# Designing an antibody Fv against a BrnT family toxin

The target is a bacterial toxin of the BrnT family. Its site combines a stretch of beta sheet, rich in hydrophobic side chains, with neighbouring loops and helices, including the helix near the C-terminus.

Target sequence: MEFEWSEEMRLSTLEVRGIDFVDMQDLFDGRLVLTYDSPRGAEQRWITIGKIDGKFYAVVWTVRIDRIRIISARRARHGEEGRYRMLYD

Starting Fv: VH: EVQLVQSGAEVKKPGSSVKVSCKASGGRFISHAISWVRQAPGQGLEWMGVILLLFDRTNYAQKFQGRVTITADESTSTAYMELSSLRSEDTAVYYCARSSSPLFTGYFEYWGQGTLVTVSS VL: NFMLTQPHSVSESPGKTVTISCTRSSGSILRGFVQWYQQRPGSAPTTVIYEDDKRPSGVPDRFSGSIDSSSNSASLTISGLKTEDEADYYCQSVDARKRVKVFGGGTKLTVL

The predicted pose of the binder on its target:
Amino acid sequence: MEFEWSEEMRLSTLEVRGIDFVDMQDLFDGRLVLTYDSPRGAEQRWITIGKIDGKFYAVVWTVRIDRIRIISARRARHGEEGRYRMLYD
Amino acid sequence: EVQLVQSGAEVKKPGSSVKVSCKASGGRFISHAISWVRQAPGQGLEWMGVILLLFDRTNYAQKFQGRVTITADESTSTAYMELSSLRSEDTAVYYCARSSSPLFTGYFEYWGQGTLVTVSS
Amino acid sequence: NFMLTQPHSVSESPGKTVTISCTRSSGSILRGFVQWYQQRPGSAPTTVIYEDDKRPSGVPDRFSGSIDSSSNSASLTISGLKTEDEADYYCQSVDARKRVKVFGGGTKLTVL
């Protein structure tokens, strides 16, 4: 499985939020995650919430042919973490 | 418009195998999961397993583990379910269903028309 | 795994309201979204409720879903019953950790 992103967006997110899209690939390795629809106009997008090294992240993504395109990444909100724990803990 | 078209009805002998196909048209094949669900005559729906196409991963219900194999061919947008060591209890209509999400957690948004498999001696 | 228990059959008159229950045998009903599927005789199932209480496009708003955590159950409610609603109804949830889907036993709705 292969990933892509805007390199400008990756570097900006890393600088501003301390979050690297490279590390967010771990959310797609088969681990327990939550996924919601997050459409933007005609483009189908998803938001995936999951845990990496004890911390919760939210990743907005879409599919390009056979690649996952990571669009944005942030820390999960308190309610998103709570939902995850309710389902899996 | 999404459409799932399954292969035709089959009659099989006990101990043999069956492979049912499910051709998807419309939408992006790889962006979804494909589940297989069966229904014995007069009975309810029974989930057999799923293939997560984007991730090339499968999960099977414990009851079918070791007898079922779910595969896909991306070039033809076709999923397959093979059930081995058939018994008379495997007589059922077999459905494919396309999930709303590339992940396990999606619901069955579209269903195939069903394929009757009859196992008789 | 857990089981989802539904009444075997329910019946009600046209224009009235019916509620079909779906009770989870172990673990909280909140640990997985509940879907509801309608199956008319001789046809493949179709989705009437997803993610506990959401309707797919084209499903009338007289179909609604709800969750009751105190009884560990989900419910499908159909108001303004029509004869075309006569069908089998299945609830479905998940064991998210084991990644398996579980159907209820099904409920035959008769509209008299």

All structures and effects on binding described here come from computational prediction, and none from laboratory measurement. Residues are numbered sequentially along each chain, not by an antibody scheme. Each variant is made from the template, meaning the best design so far, and compared with it.

## The light-chain loops and the target's C-terminus

With light-chain R99Y, in CDR-L3, the modelled interaction gets much weaker. The arginine hydrogen-bonds to the backbone of target G30 and R31, whereas the tyrosine variant cannot be placed reliably on the target. A rigid aromatic ring may fit beside this loop less easily than a flexible polar side chain.

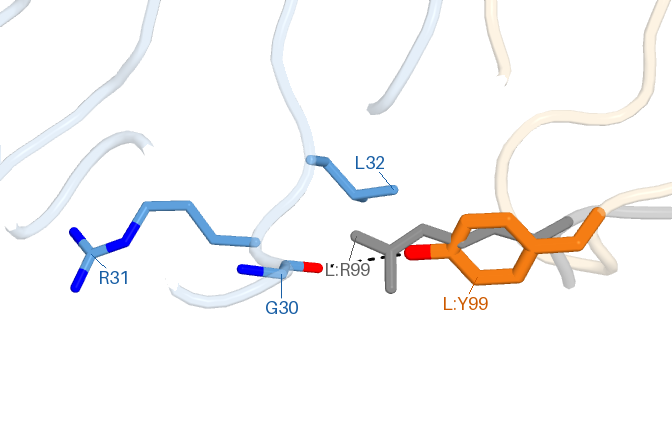
Light-chain R99Y, with the old side chain in gray, the new one in orange, and target G30, R31 and L32 in blue. The close-ups each come from a single predicted structure, whose polar contacts are dashed; only those that persist from model to model count as bonds in the text.

Combining heavy-chain I30L/S101Q with light-chain R97S/R99F also weakens the modelled interaction greatly. In the template, heavy-chain I30 rests against target D66, and heavy-chain S101 has no stable partner. Light-chain R97 lies against target L32 and hydrogen-bonds to the backbone of Y88. Losing both arginines could loosen CDR-L3, but the variant has no dependable pose, and no single mutation can be blamed.

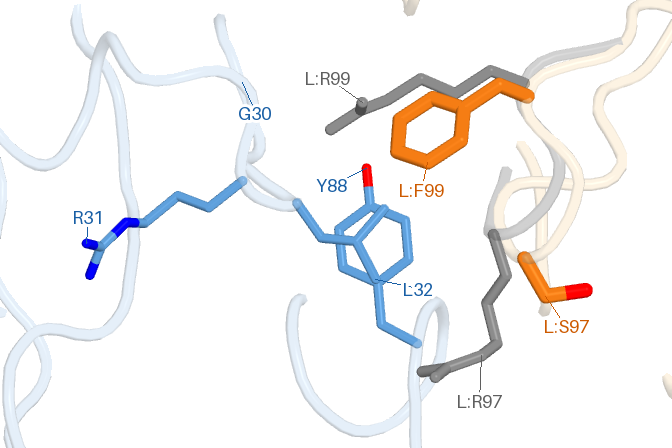
Light-chain R97S/R99F beside target G30, R31, L32 and Y88.

Light-chain F33Y/R97K makes the modelled interaction much weaker. Light-chain F33 has no consistent contact to lose, while a lysine at 97 keeps the charge but lacks the flat guanidinium group that may help hold the backbone of target Y88. The new binding mode is uncertain, so either mutation could be responsible.

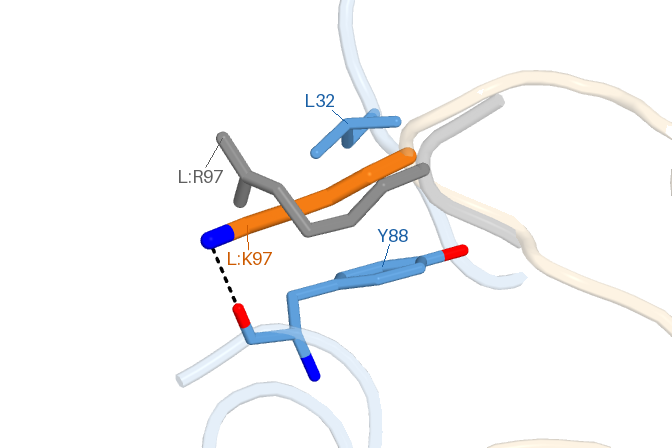
Light-chain R97K with target L32 and Y88.

For light-chain L30I/R31K, in CDR-L1, the modelled interaction gets weaker. The leucine only grazes target L87, and the arginine hydrogen-bonds to the backbone of D89, the target's last residue. Lysine offers fewer hydrogen-bonding geometries, although without a trustworthy pose that explanation is tentative.

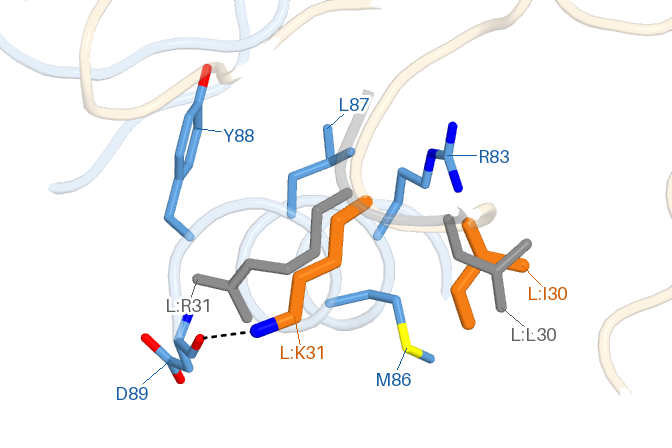
Light-chain L30I/R31K near target R83, M86, L87, Y88 and D89.

Light-chain G32E sharply weakens the modelled interaction. The glycine makes no lasting target contact, and the glutamate variant finds no well-defined placement. The position may lack room for a side chain, or the loop may need a backbone shape that glycine adopts most easily.

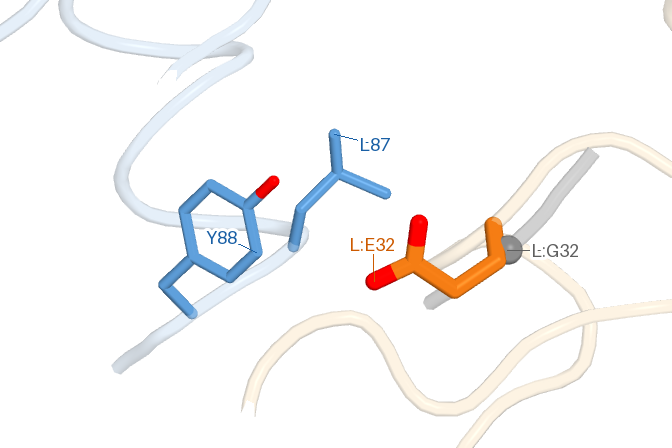
Light-chain G32E, overlaid on the template's pose, near target L87 and Y88.

On its own, light-chain L30I gives a weaker modelled interaction. The leucine's faint contact with target L87 does little to explain why the pose becomes uncertain. The result does show that the earlier L30I/R31K loss need not come from the lysine. The starting Fv remains the template.

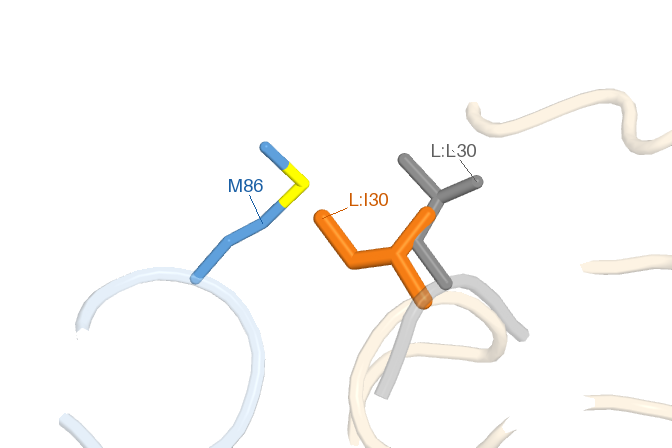
Light-chain L30I next to target M86.

## The heavy-chain loops and neighbouring CDR-L1

With heavy-chain T105D, in CDR-H3, the modelled interaction gets stronger. The threonine has no stable contact, but the aspartate sits against target T35 and hydrogen-bonds to both its backbone and its side chain. A carboxylate can accept bonds from an amide and a hydroxyl, which probably anchors the loop to this strand. Elsewhere, heavy-chain L54 trades target W61 for M1, and light-chain F33 meets target Y36. T105D joins the template.

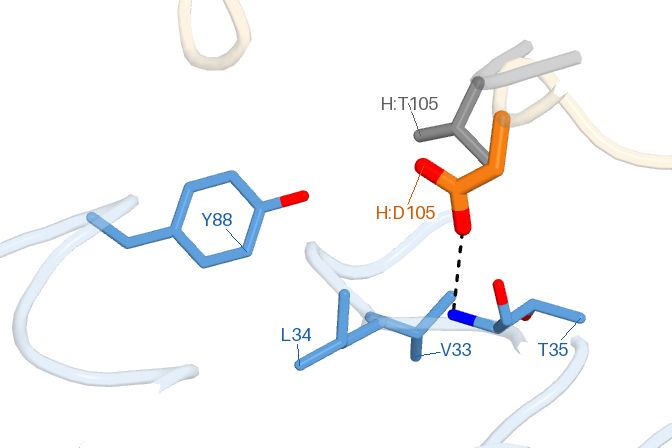
Heavy-chain T105D with target V33, L34, T35 and Y88.

Heavy-chain R28E/S31W/S101I together with light-chain R31L leaves the modelled interaction much weaker. In the template, heavy-chain R28 hydrogen-bonds to the backbone of target V63 and I65, and light-chain R31 to that of target M86 and D89. Heavy-chain S31 rests on target V63, while heavy-chain S101 brushes target T35 and W46. Neither arginine's replacement can donate side-chain hydrogen bonds, and tryptophan needs far more room than serine. Any of these could matter, and the variant has no reliable pose to distinguish them.

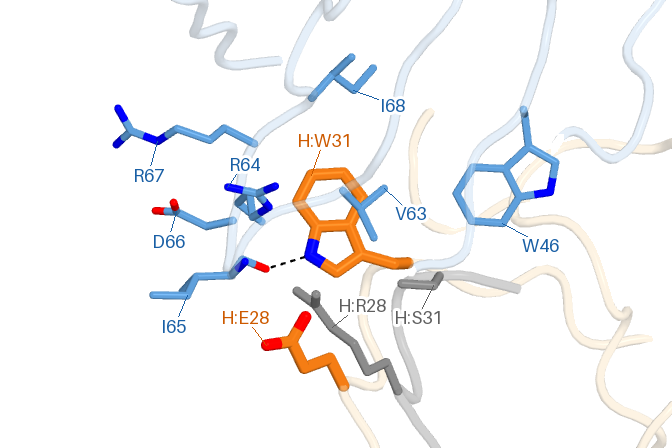
Heavy-chain R28E/S31W near target W46 and the stretch from V63 to I68.

Light-chain G32A produces a much weaker modelled interaction. Glycine and alanine both just skim target L87, so the contacts do not explain the loss. Since a methyl group is costly here, as glutamate is, CDR-L1 probably depends on glycine's small size or backbone freedom.

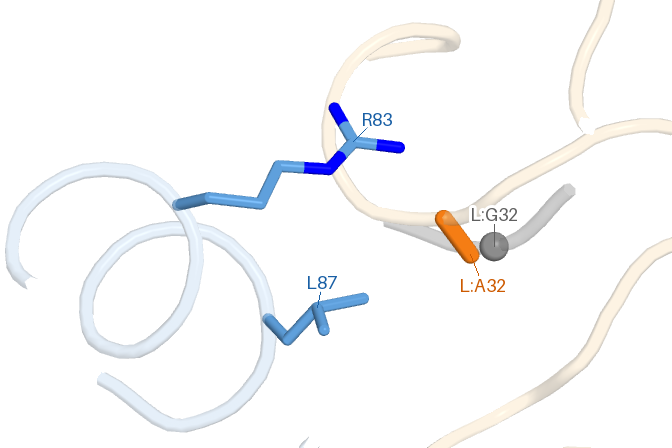
Light-chain G32A beside target R83 and L87.

Pairing heavy-chain L103F with light-chain L30I strengthens the modelled interaction. The heavy-chain leucine touches target T35 and W61; phenylalanine keeps those and also reaches F28, V33 and T48, apparently filling a largely hydrophobic patch. The light-chain isoleucine settles against target M86. Among other shifts, light-chain R31 gains a hydrogen bond to the backbone of target R85, and light-chain R99 loses its bond to target R31. Because L30I alone is unfavorable on the starting template, the ring is the likelier source of the gain, though this variant does not isolate it. Both mutations are carried forward.

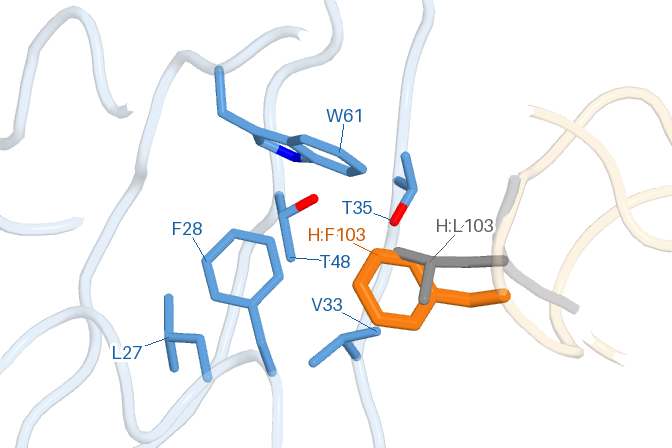
Heavy-chain L103F among target L27, F28, V33, T35, T48 and W61.

## CDR-H3 and the light-chain rim

When heavy-chain R28T/L53P/S101L accompanies light-chain R99Q, the modelled interaction gets stronger. Heavy-chain L101 lies against target T35, which the serine hardly reaches. Heavy-chain T28 gives up the arginine's bond to the backbone of target V63, and heavy-chain position 53 has no regular contact before or after. Light-chain Q99 stays against target L32 but drops the bond to the backbone of G30. Better packing or a changed loop shape may outweigh the lost bonds, but the credit cannot be divided. All four mutations enter the template.

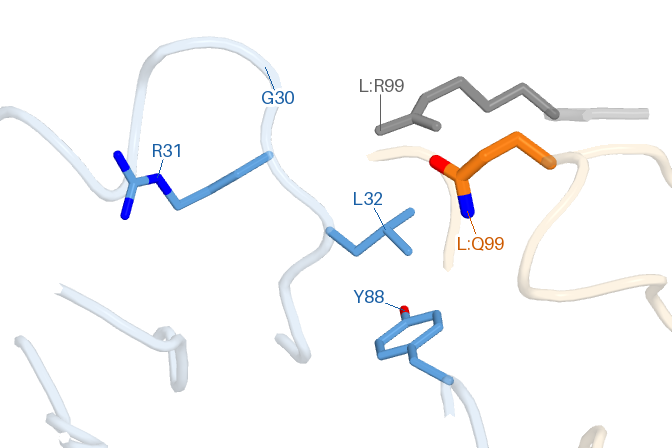
Light-chain R99Q with target G30, R31, L32 and Y88.

Heavy-chain F103I makes the modelled interaction far weaker. Phenylalanine spans target F28, V33, T35 and W61, whereas isoleucine retains only T35. Hydrophobic character alone seems insufficient: this patch appears to reward the reach and flat face of the ring.

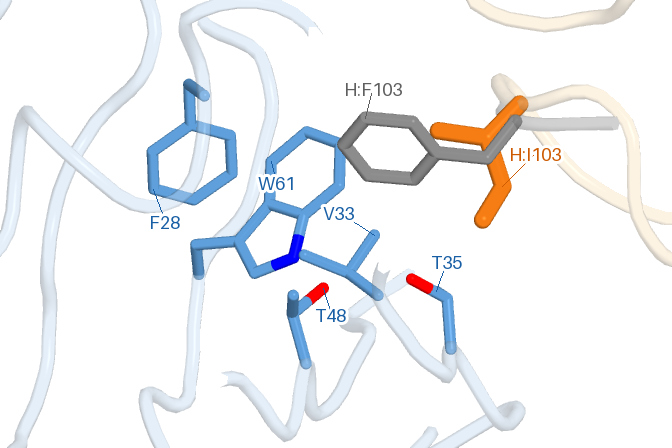
Heavy-chain F103I facing target F28, V33, T35, T48 and W61.

After light-chain Q99W, the modelled interaction is much weaker. Glutamine's contact with target L32 disappears, and tryptophan finds no steady replacement. Contacts also shift across the interface, with heavy-chain L54 leaving target W61 and V63. Taken with the tyrosine result, this suggests that a bulky ring here disturbs how the Fv sits.

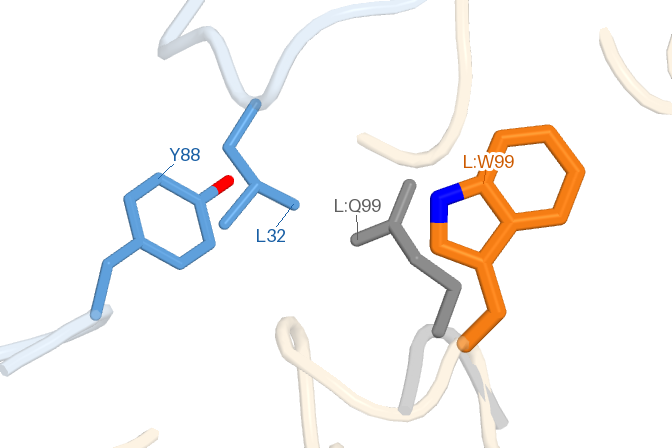
Light-chain Q99W near target L32 and Y88.

Light-chain F33L leaves the modelled interaction essentially unchanged. Both side chains lean on target R83, so that contact does not seem to require an aromatic ring. The template keeps phenylalanine.

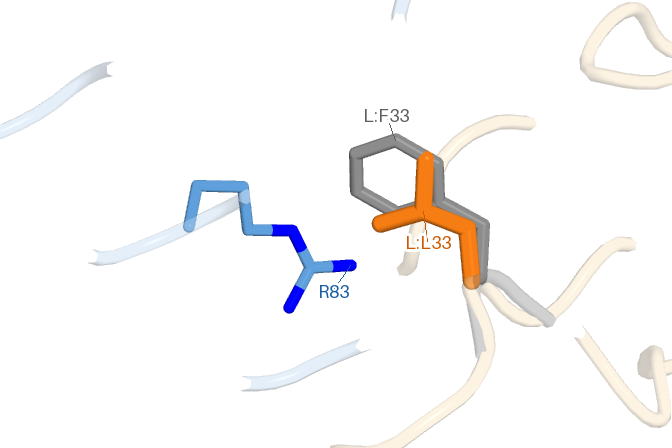
Light-chain F33L beside target R83.

With heavy-chain L101S/F103D/D105E and light-chain I30L, the modelled interaction weakens greatly. Heavy-chain S101 and D103 make only glancing contacts in place of the packing around target T35. Heavy-chain E105 touches target L34 and lacks the aspartate's bond to the T35 backbone. Light-chain L30 keeps target M86 and adds a backbone hydrogen bond to R83, evidently too little to compensate. Putting a charge against the hydrophobic patch is a plausible cost, though it is not tested separately.

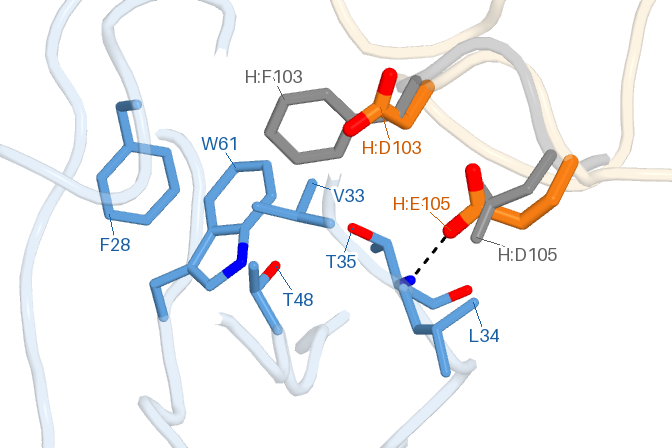
Heavy-chain F103D/D105E with target F28, V33, L34, T35, T48 and W61.

## The whole interface

The best design carries heavy-chain R28T/L53P/S101L/L103F/T105D and light-chain L30I/R99Q. Its modelled interaction is much stronger than that of the starting Fv, and its interface is predicted with confidence.

Final Fv: VH: EVQLVQSGAEVKKPGSSVKVSCKASGGTFISHAISWVRQAPGQGLEWMGVILPLFDRTNYAQKFQGRVTITADESTSTAYMELSSLRSEDTAVYYCARSSLPFFDGYFEYWGQGTLVTVSS VL: NFMLTQPHSVSESPGKTVTISCTRSSGSIIRGFVQWYQQRPGSAPTTVIYEDDKRPSGVPDRFSGSIDSSSNSASLTISGLKTEDEADYYCQSVDARKQVKVFGGGTKLTVL

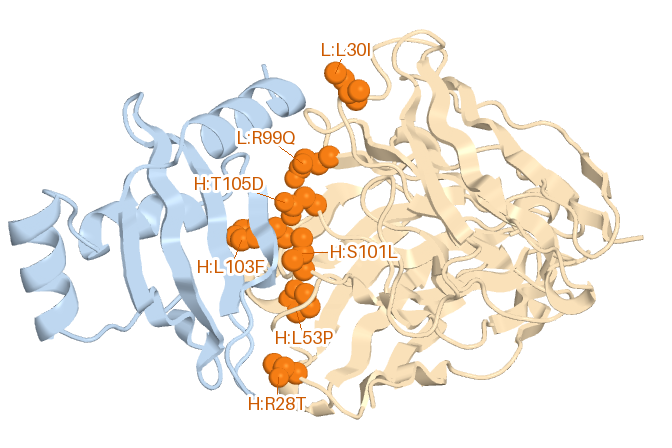
The final complex, with the target in pale blue, the Fv in pale orange, and side chains that differ from the start as orange spheres.

The predictions favor a CDR-H3 built around target T35: an aromatic ring at heavy-chain 103 reaching target F28, V33 and W61, and a short hydrogen-bond acceptor, aspartate, at heavy-chain 105. Leucine at heavy-chain 101 adds packing, although its contribution is never isolated. Heavy-chain L54, F55 and P102, which no variant changes, cover the hydrophobic surface formed by target M1, F28, W46, W61, V63 and I68.

On the light chain, the predictions favor glycine at 32 and a flexible polar residue at 99, and accept either phenylalanine or leucine at 33. Light-chain R31 and R97 hydrogen-bond to the target's C-terminal backbone and seem worth keeping, though they are only ever replaced alongside other mutations. The changes to avoid, by these predictions, are a side chain at light-chain 32, an aromatic ring at light-chain 99, and a smaller or charged residue in place of heavy-chain F103.